Minibinder design against bacterial ribosomal protein uL24

The binder covers a surface of uL24, a protein of the large ribosomal subunit, formed mainly by strands and their adjoining loops. It is rich in lysine and arginine, with a small nonpolar patch among them.

Target sequence: MHVKKGDKVKVISGKDKGKSGVITHAFPKDNKVVIDGVAMAKRHLKGSAGKVGRIVERPRPIDASNVQKIEK

Starting binder: GELEIIEVEVVSYEEFEKAMAKEAVAENADELEDDYEAMMRLDMIMYENAEEGPGILRLKYDGRYFAIFFSMKDGDLYLDIQQVAPQ

The two are predicted to dock like this:
């Protein structure tokens, strides 16, 4: 995989094309990366006994082929 | 904690509803829900399958068995995380 955690990248294809950010997590075996502020999606967690449901917003993993490392 | 993926399957809405009603054991999933690294790995699997329909993701976490009943609506992921008997 051509990028790693800590790299600043630009999204070059897909739904988030044109956005940029720092890679916070990398999954090389799956060719996936998570970029802070990119591909934000909500999770609606159902509540259970004595616990209310909640919404958590996190970046979803995207394919590393959709990103390019930004040179300084 | 240690996370092991057992299986993921996309099911019909009828099977989804029936499985949720039968498998629910009202116990504690807080440790799993609060484990950011584990949840990120589970998110990856759920997002890859959720566009085809609702699904059930079965996993083992720190020796306990869980089922996540997941679906997607308007790009948002809906989760019901339940501790279940060993399968």

All structures and binding outcomes here are computer predictions, and none has been measured.

The binder's third helix lies across target H25, V34, R43, R58 and P61, its second helix meets target K51 and R54, and its fourth strand pairs with the backbone from target K42 to K46. Each trial modifies the parent sequence, meaning the best design so far. Replacements always refer to the binder.

Trial 1 combines D43->Q and Y78->Q. Binder D43 forms salt bridges with target R43 and R58, while Y78 rests against target H44. Predicted binding is sharply reduced. No reliable bound structure emerges, and the lost charge, the lost ring or both could be responsible.

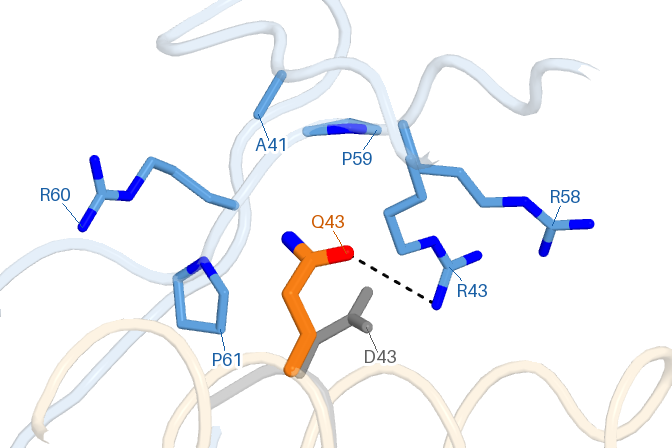
D43->Q near target R43 and R58, with the old side chain gray, the new one orange and target residues blue. These views use one predicted model apiece and draw its polar contacts as dashes; a bond that most other predictions lack is treated as absent in the text.

Trial 2 pairs E51->D, at a third-helix position without steady target contact, with Y78->L, again replacing the ring beside target H44. The predicted effect is negative. The binder's placement is again uncertain. Leucine may stack poorly on histidine, though neither replacement is tested alone.

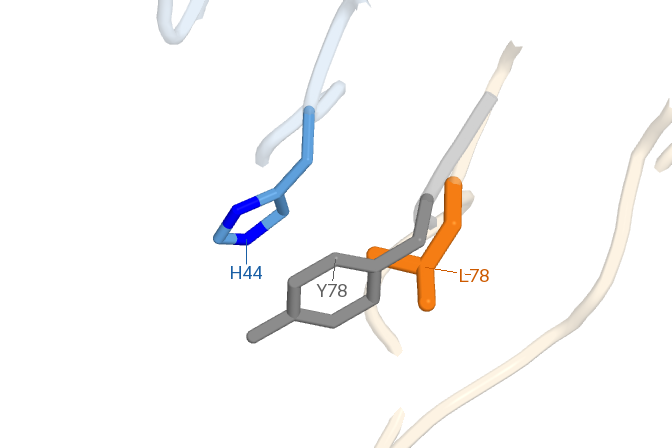
Y78->L beside target H44.

Trial 3 makes M40->H and R41->Y in the third helix, where M40 touches target V34 and R41 grazes target F27. Predicted binding is essentially unchanged. H40 reaches target H25, F27, V34 and R58, and Y41 leans on F27, but binder E37 loses its hydrogen bond to H25. Gains and losses may cancel, and the parent sequence stays.

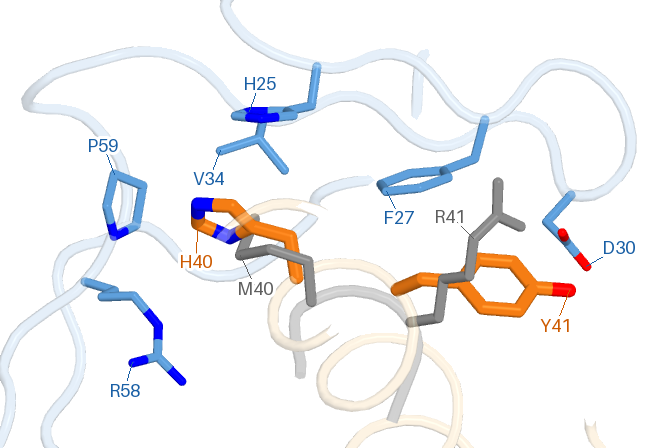
M40->H and R41->Y near target H25, F27, V34 and R58.

Trial 4 is R41->K alone, at the residue skimming target F27. The predicted effect is neutral. Lysine keeps the charge and the glancing contact, so little difference arises, and it is not retained.

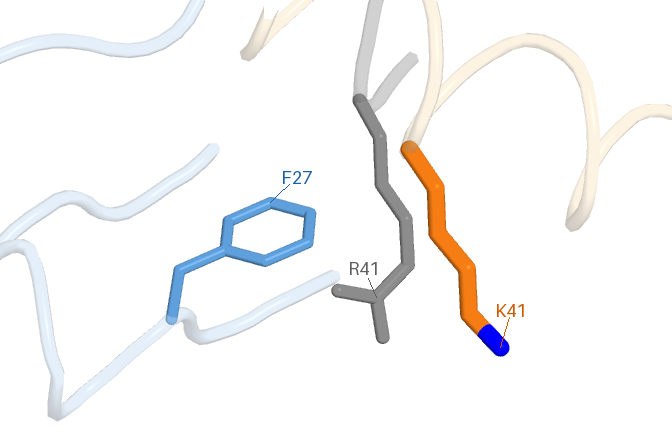
R41->K beside target F27.

Trial 5 joins R41->I, next to target F27, with Y47->F. Binder Y47, also in the third helix, lies against target R43 and R60 and hydrogen-bonds to R43. Predicted binding is improved, and both replacements enter the parent sequence. I41 still hardly reaches F27, while F47 contacts target A41, R43 and R60. Without its hydroxyl, the ring may settle better along the arginines' hydrocarbon stems, although the pairing leaves the credit open.

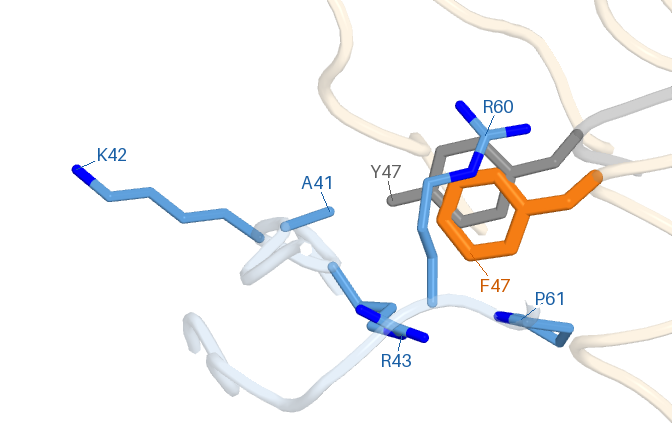
Y47->F among target A41, R43 and R60.

Trial 6 introduces M44->V and M72->A. In the current parent sequence, M44 in the third helix touches target F27, D30 and P61, and M72 in the third strand brushes target R60. The design is expected to be a stronger binder, and both replacements are kept. V44 holds the same partners, and A72 has no steady target contact. Binder M40 now reaches target F27, and binder D43 and F47 reach P61. Either smaller side chain, or both, may let the helix sit closer.

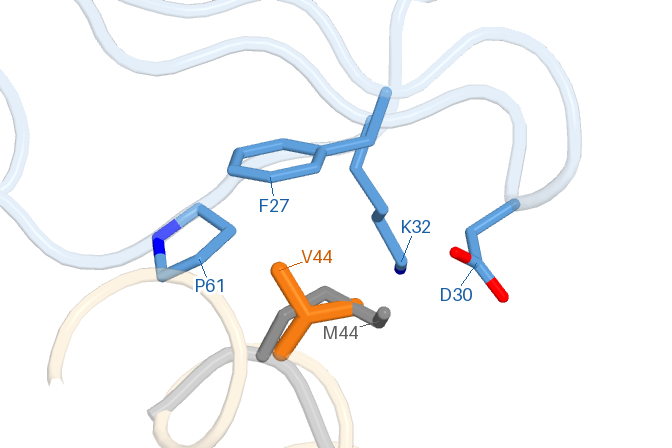
M44->V near target F27, D30 and P61.

Trial 7 reverses an earlier replacement with I41->R, at the fringe of target F27. Predicted binding stays about level, so I41 remains. Arginine makes the same faint contact, which suggests that the gain in trial 5 comes mainly from F47.

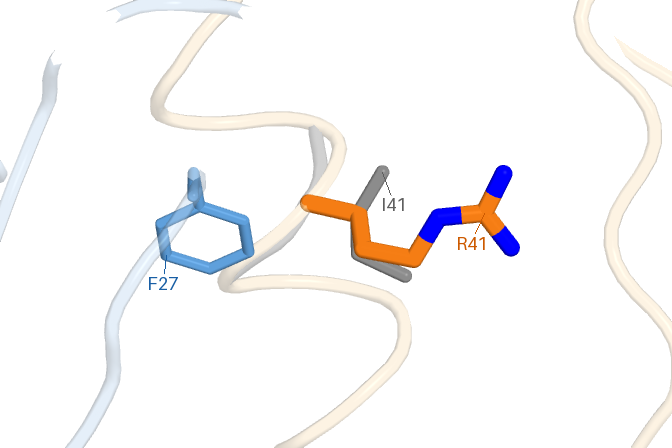
I41->R beside target F27.

Trial 8 tests D80->Y in the fourth strand, where the aspartate forms a salt bridge with target K46. There is no clear change in predicted binding, and D80 stays. Tyrosine still lies against K46, perhaps making up in surface contact for the lost charge pair.

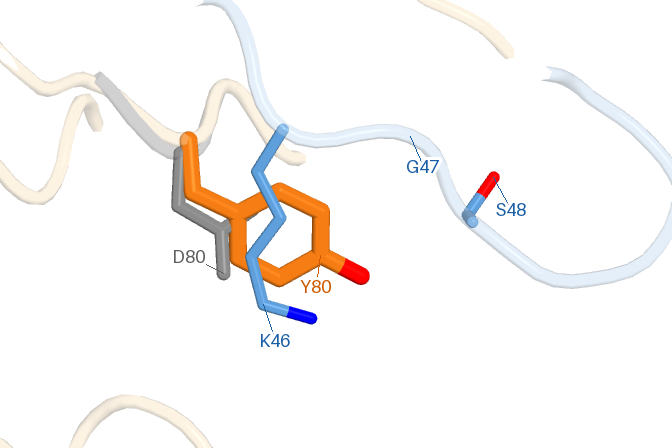
D80->Y near target K46, G47 and S48.

Trial 9 is F47->D, replacing the ring that sits against target R43, R60 and P61. A weaker binder is expected. D47 forms salt bridges with both arginines but loses P61, as does binder D43, and binder M40 loses target F27. Exposed charge pairs compete with water and probably cannot repay the lost nonpolar packing.

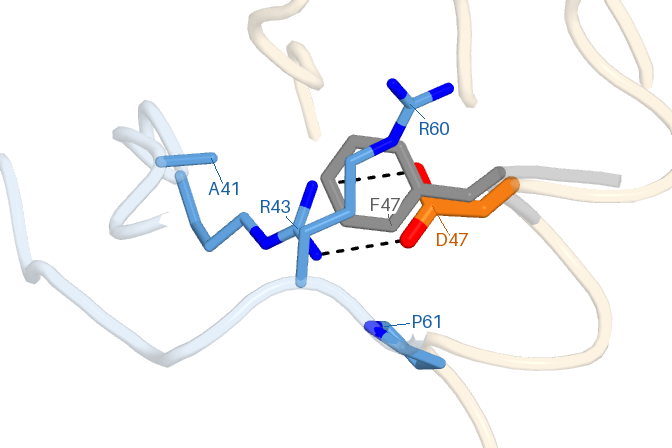
F47->D among target R43, R60 and P61.

Trial 10 combines M39->D and D43->W in the third helix. Binder M39 only skims target R58, while D43 pairs with target R43 and R58 and touches P61. The predicted effect is strongly negative. D39 takes over the salt bridges, and W43 spreads across target A41, R43 and R58 to R60, hydrogen-bonding to the P59 backbone. However, binder E33, M40 and V44 lose target K51, F27 and D30, respectively. The bulky ring may displace the helix, though D39 could share the blame.

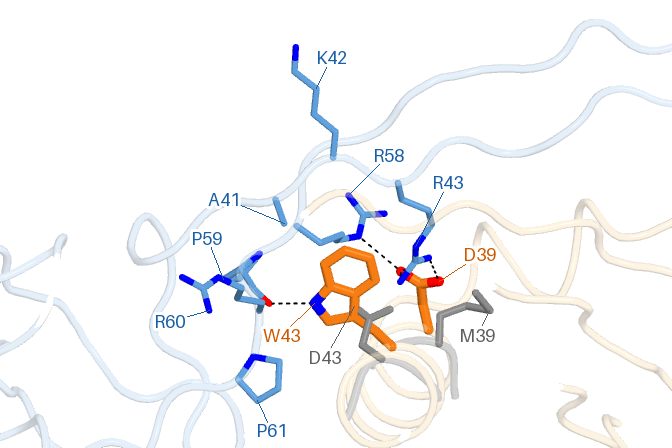
M39->D and D43->W near target R43, R58, P59 and R60.

Trial 11 enlarges neighboring helix residues with V44->M and F47->W. Binder V44 touches target F27, D30 and P61, and F47 touches target R43, R60 and P61. Predicted binding is reduced. M44 keeps its partners, but W47 rests on target A41 and R60, leaving R43 and P61, and binder D76 loses target K42. The combined bulk seems to fit less well.

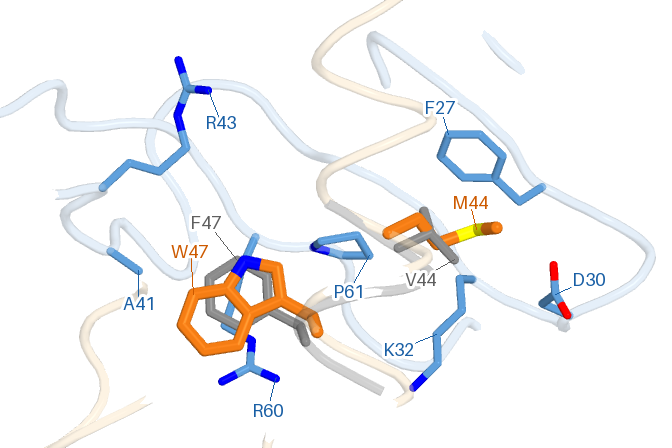
V44->M and F47->W near target F27, R43, R60 and P61.

Trial 12 makes E27->Y, in a loop grazing target S48, and L79->H in the fourth strand. Binder L79 lies against target R43 and shares backbone hydrogen bonds with H44 and K46. The design is expected to be a much weaker binder. Y27 finds no steady partner. H79 preserves the backbone bonds but meets target L45 instead of R43, while binder M40 and F47 lose target F27 and P61. A polar ring may disturb the packing here, but its effect is not isolated.

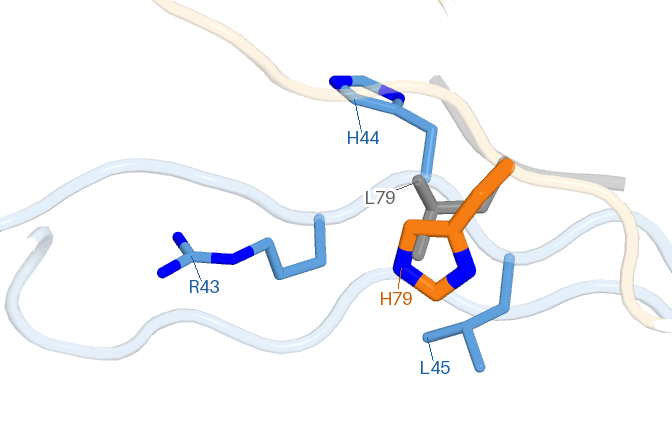
L79->H near target R43, H44 and L45.

Trial 13 is V44->D, at the residue facing target F27, D30 and P61. Predicted binding is greatly reduced. D44 trades those contacts for salt bridges with target K32 and R60. Binder D43 and F47 lose P61, and binder E37 loses its hydrogen bond to target H25. A carboxylate is probably unwelcome on a nonpolar patch bordered by the acidic target D30.

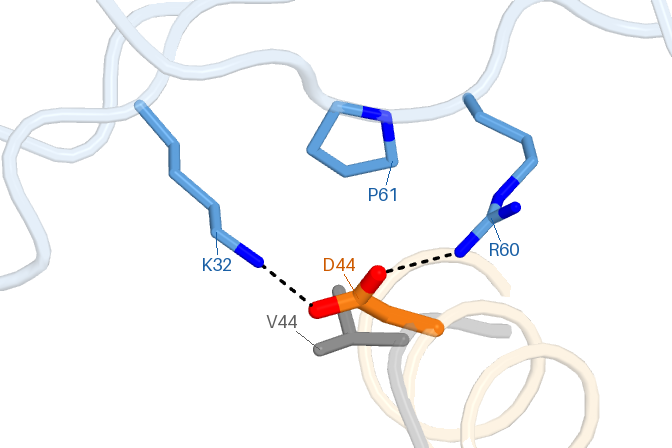
V44->D near target K32, R60 and P61, with the old binder overlaid on the new pose.

Trial 14 pairs F47->D, at the ring against target R43, R60 and P61, with L79->K, at the strand residue touching target R43. The predicted effect is strongly negative. No dependable bound arrangement is found. Since F47->D alone does less harm, lysine likely adds to the loss, perhaps through repulsion from R43.

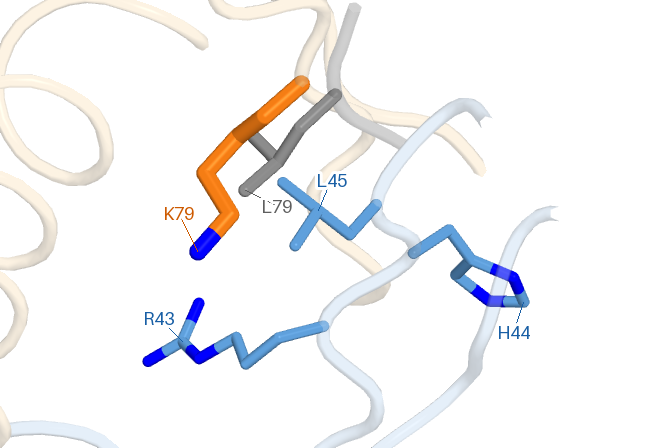
L79->K near target R43, H44 and L45.

Trial 15 is V10->N, at a first-strand position with no lasting target contact. Predicted binding is improved, and N10 joins the parent sequence. It makes no steady contact either, but binder Y13 in the first helix gains a hydrogen bond to target K46. The effect appears indirect, and the contacts do not show how it arises.

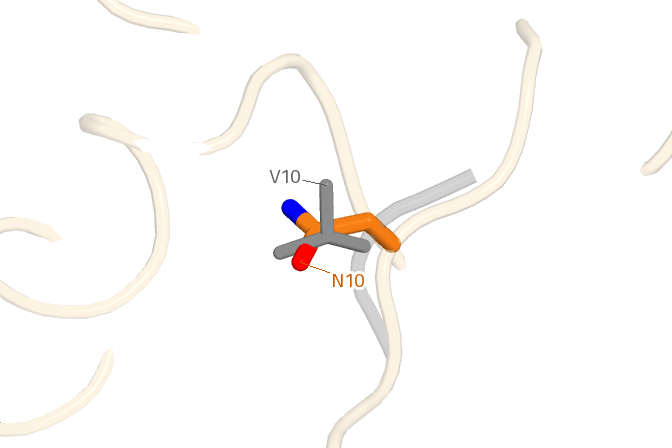
V10->N, with no target residue close enough to be drawn.

Trial 16 makes E33->D and L77->I. Binder E33 in the second helix touches target L45 and forms salt bridges with K51 and R54. L77 in the fourth strand touches target R43 and bonds to the backbone of K42 and H44. A weaker binder is predicted. D33 keeps the salt bridges and adds a backbone hydrogen bond to R54, but loses L45. I77 keeps its contacts, while binder F47 loses target P61. Shorter reach or altered branching may loosen the packing.

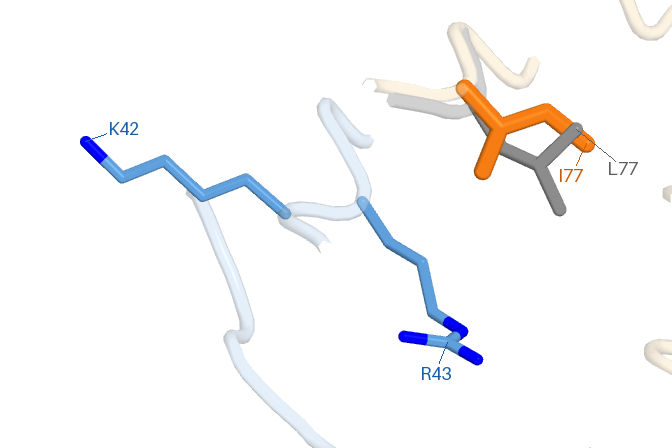
L77->I beside target K42 and R43.

The best design is the one from trial 15, carrying V10->N, R41->I, M44->V, Y47->F and M72->A. Its modelled interface is confident, and it is expected to be a much stronger binder than the starting design.

Final binder: GELEIIEVENVSYEEFEKAMAKEAVAENADELEDDYEAMMILDVIMFENAEEGPGILRLKYDGRYFAIFFSAKDGDLYLDIQQVAPQ

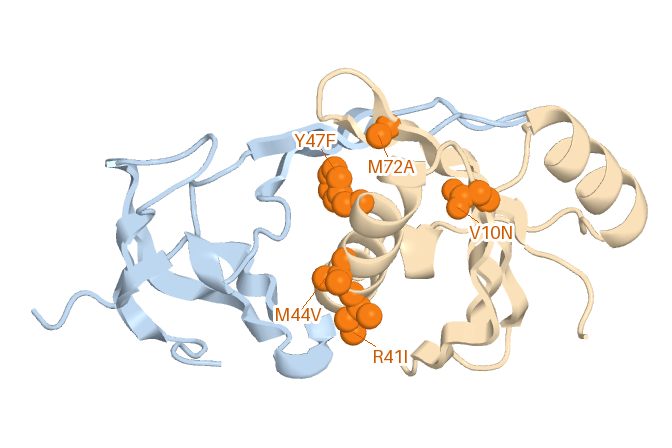
The whole final complex, with the target pale blue, the binder pale orange and side chains that differ from the start as orange spheres.

The predictions favor a close-fitting nonpolar center, with binder M40 on target H25, F27 and V34, a compact valine at binder position 44 on F27 and P61, and phenylalanine at 47 against R43, R60 and P61. Around it, the best design uses binder D43 to pair with target R43 and R58, and binder D30, E33 and D34 to meet target K51 and R54. Its fourth strand pairs backbones with the target through L77 and L79, with Y78 against target H44, while binder Y13 hydrogen-bonds to target K46. Support for the particular side chains at binder 33, 43 and 77 to 79 comes only from paired replacements. Binder position 41 is permissive, and 80 accepts aspartate or tyrosine.

The predictions argue against aspartate at binder 44 or 47, even though it gains salt bridges on this basic surface. Less certainly, they also disfavor tryptophan at 43 or 47 and polar or positive side chains at 79.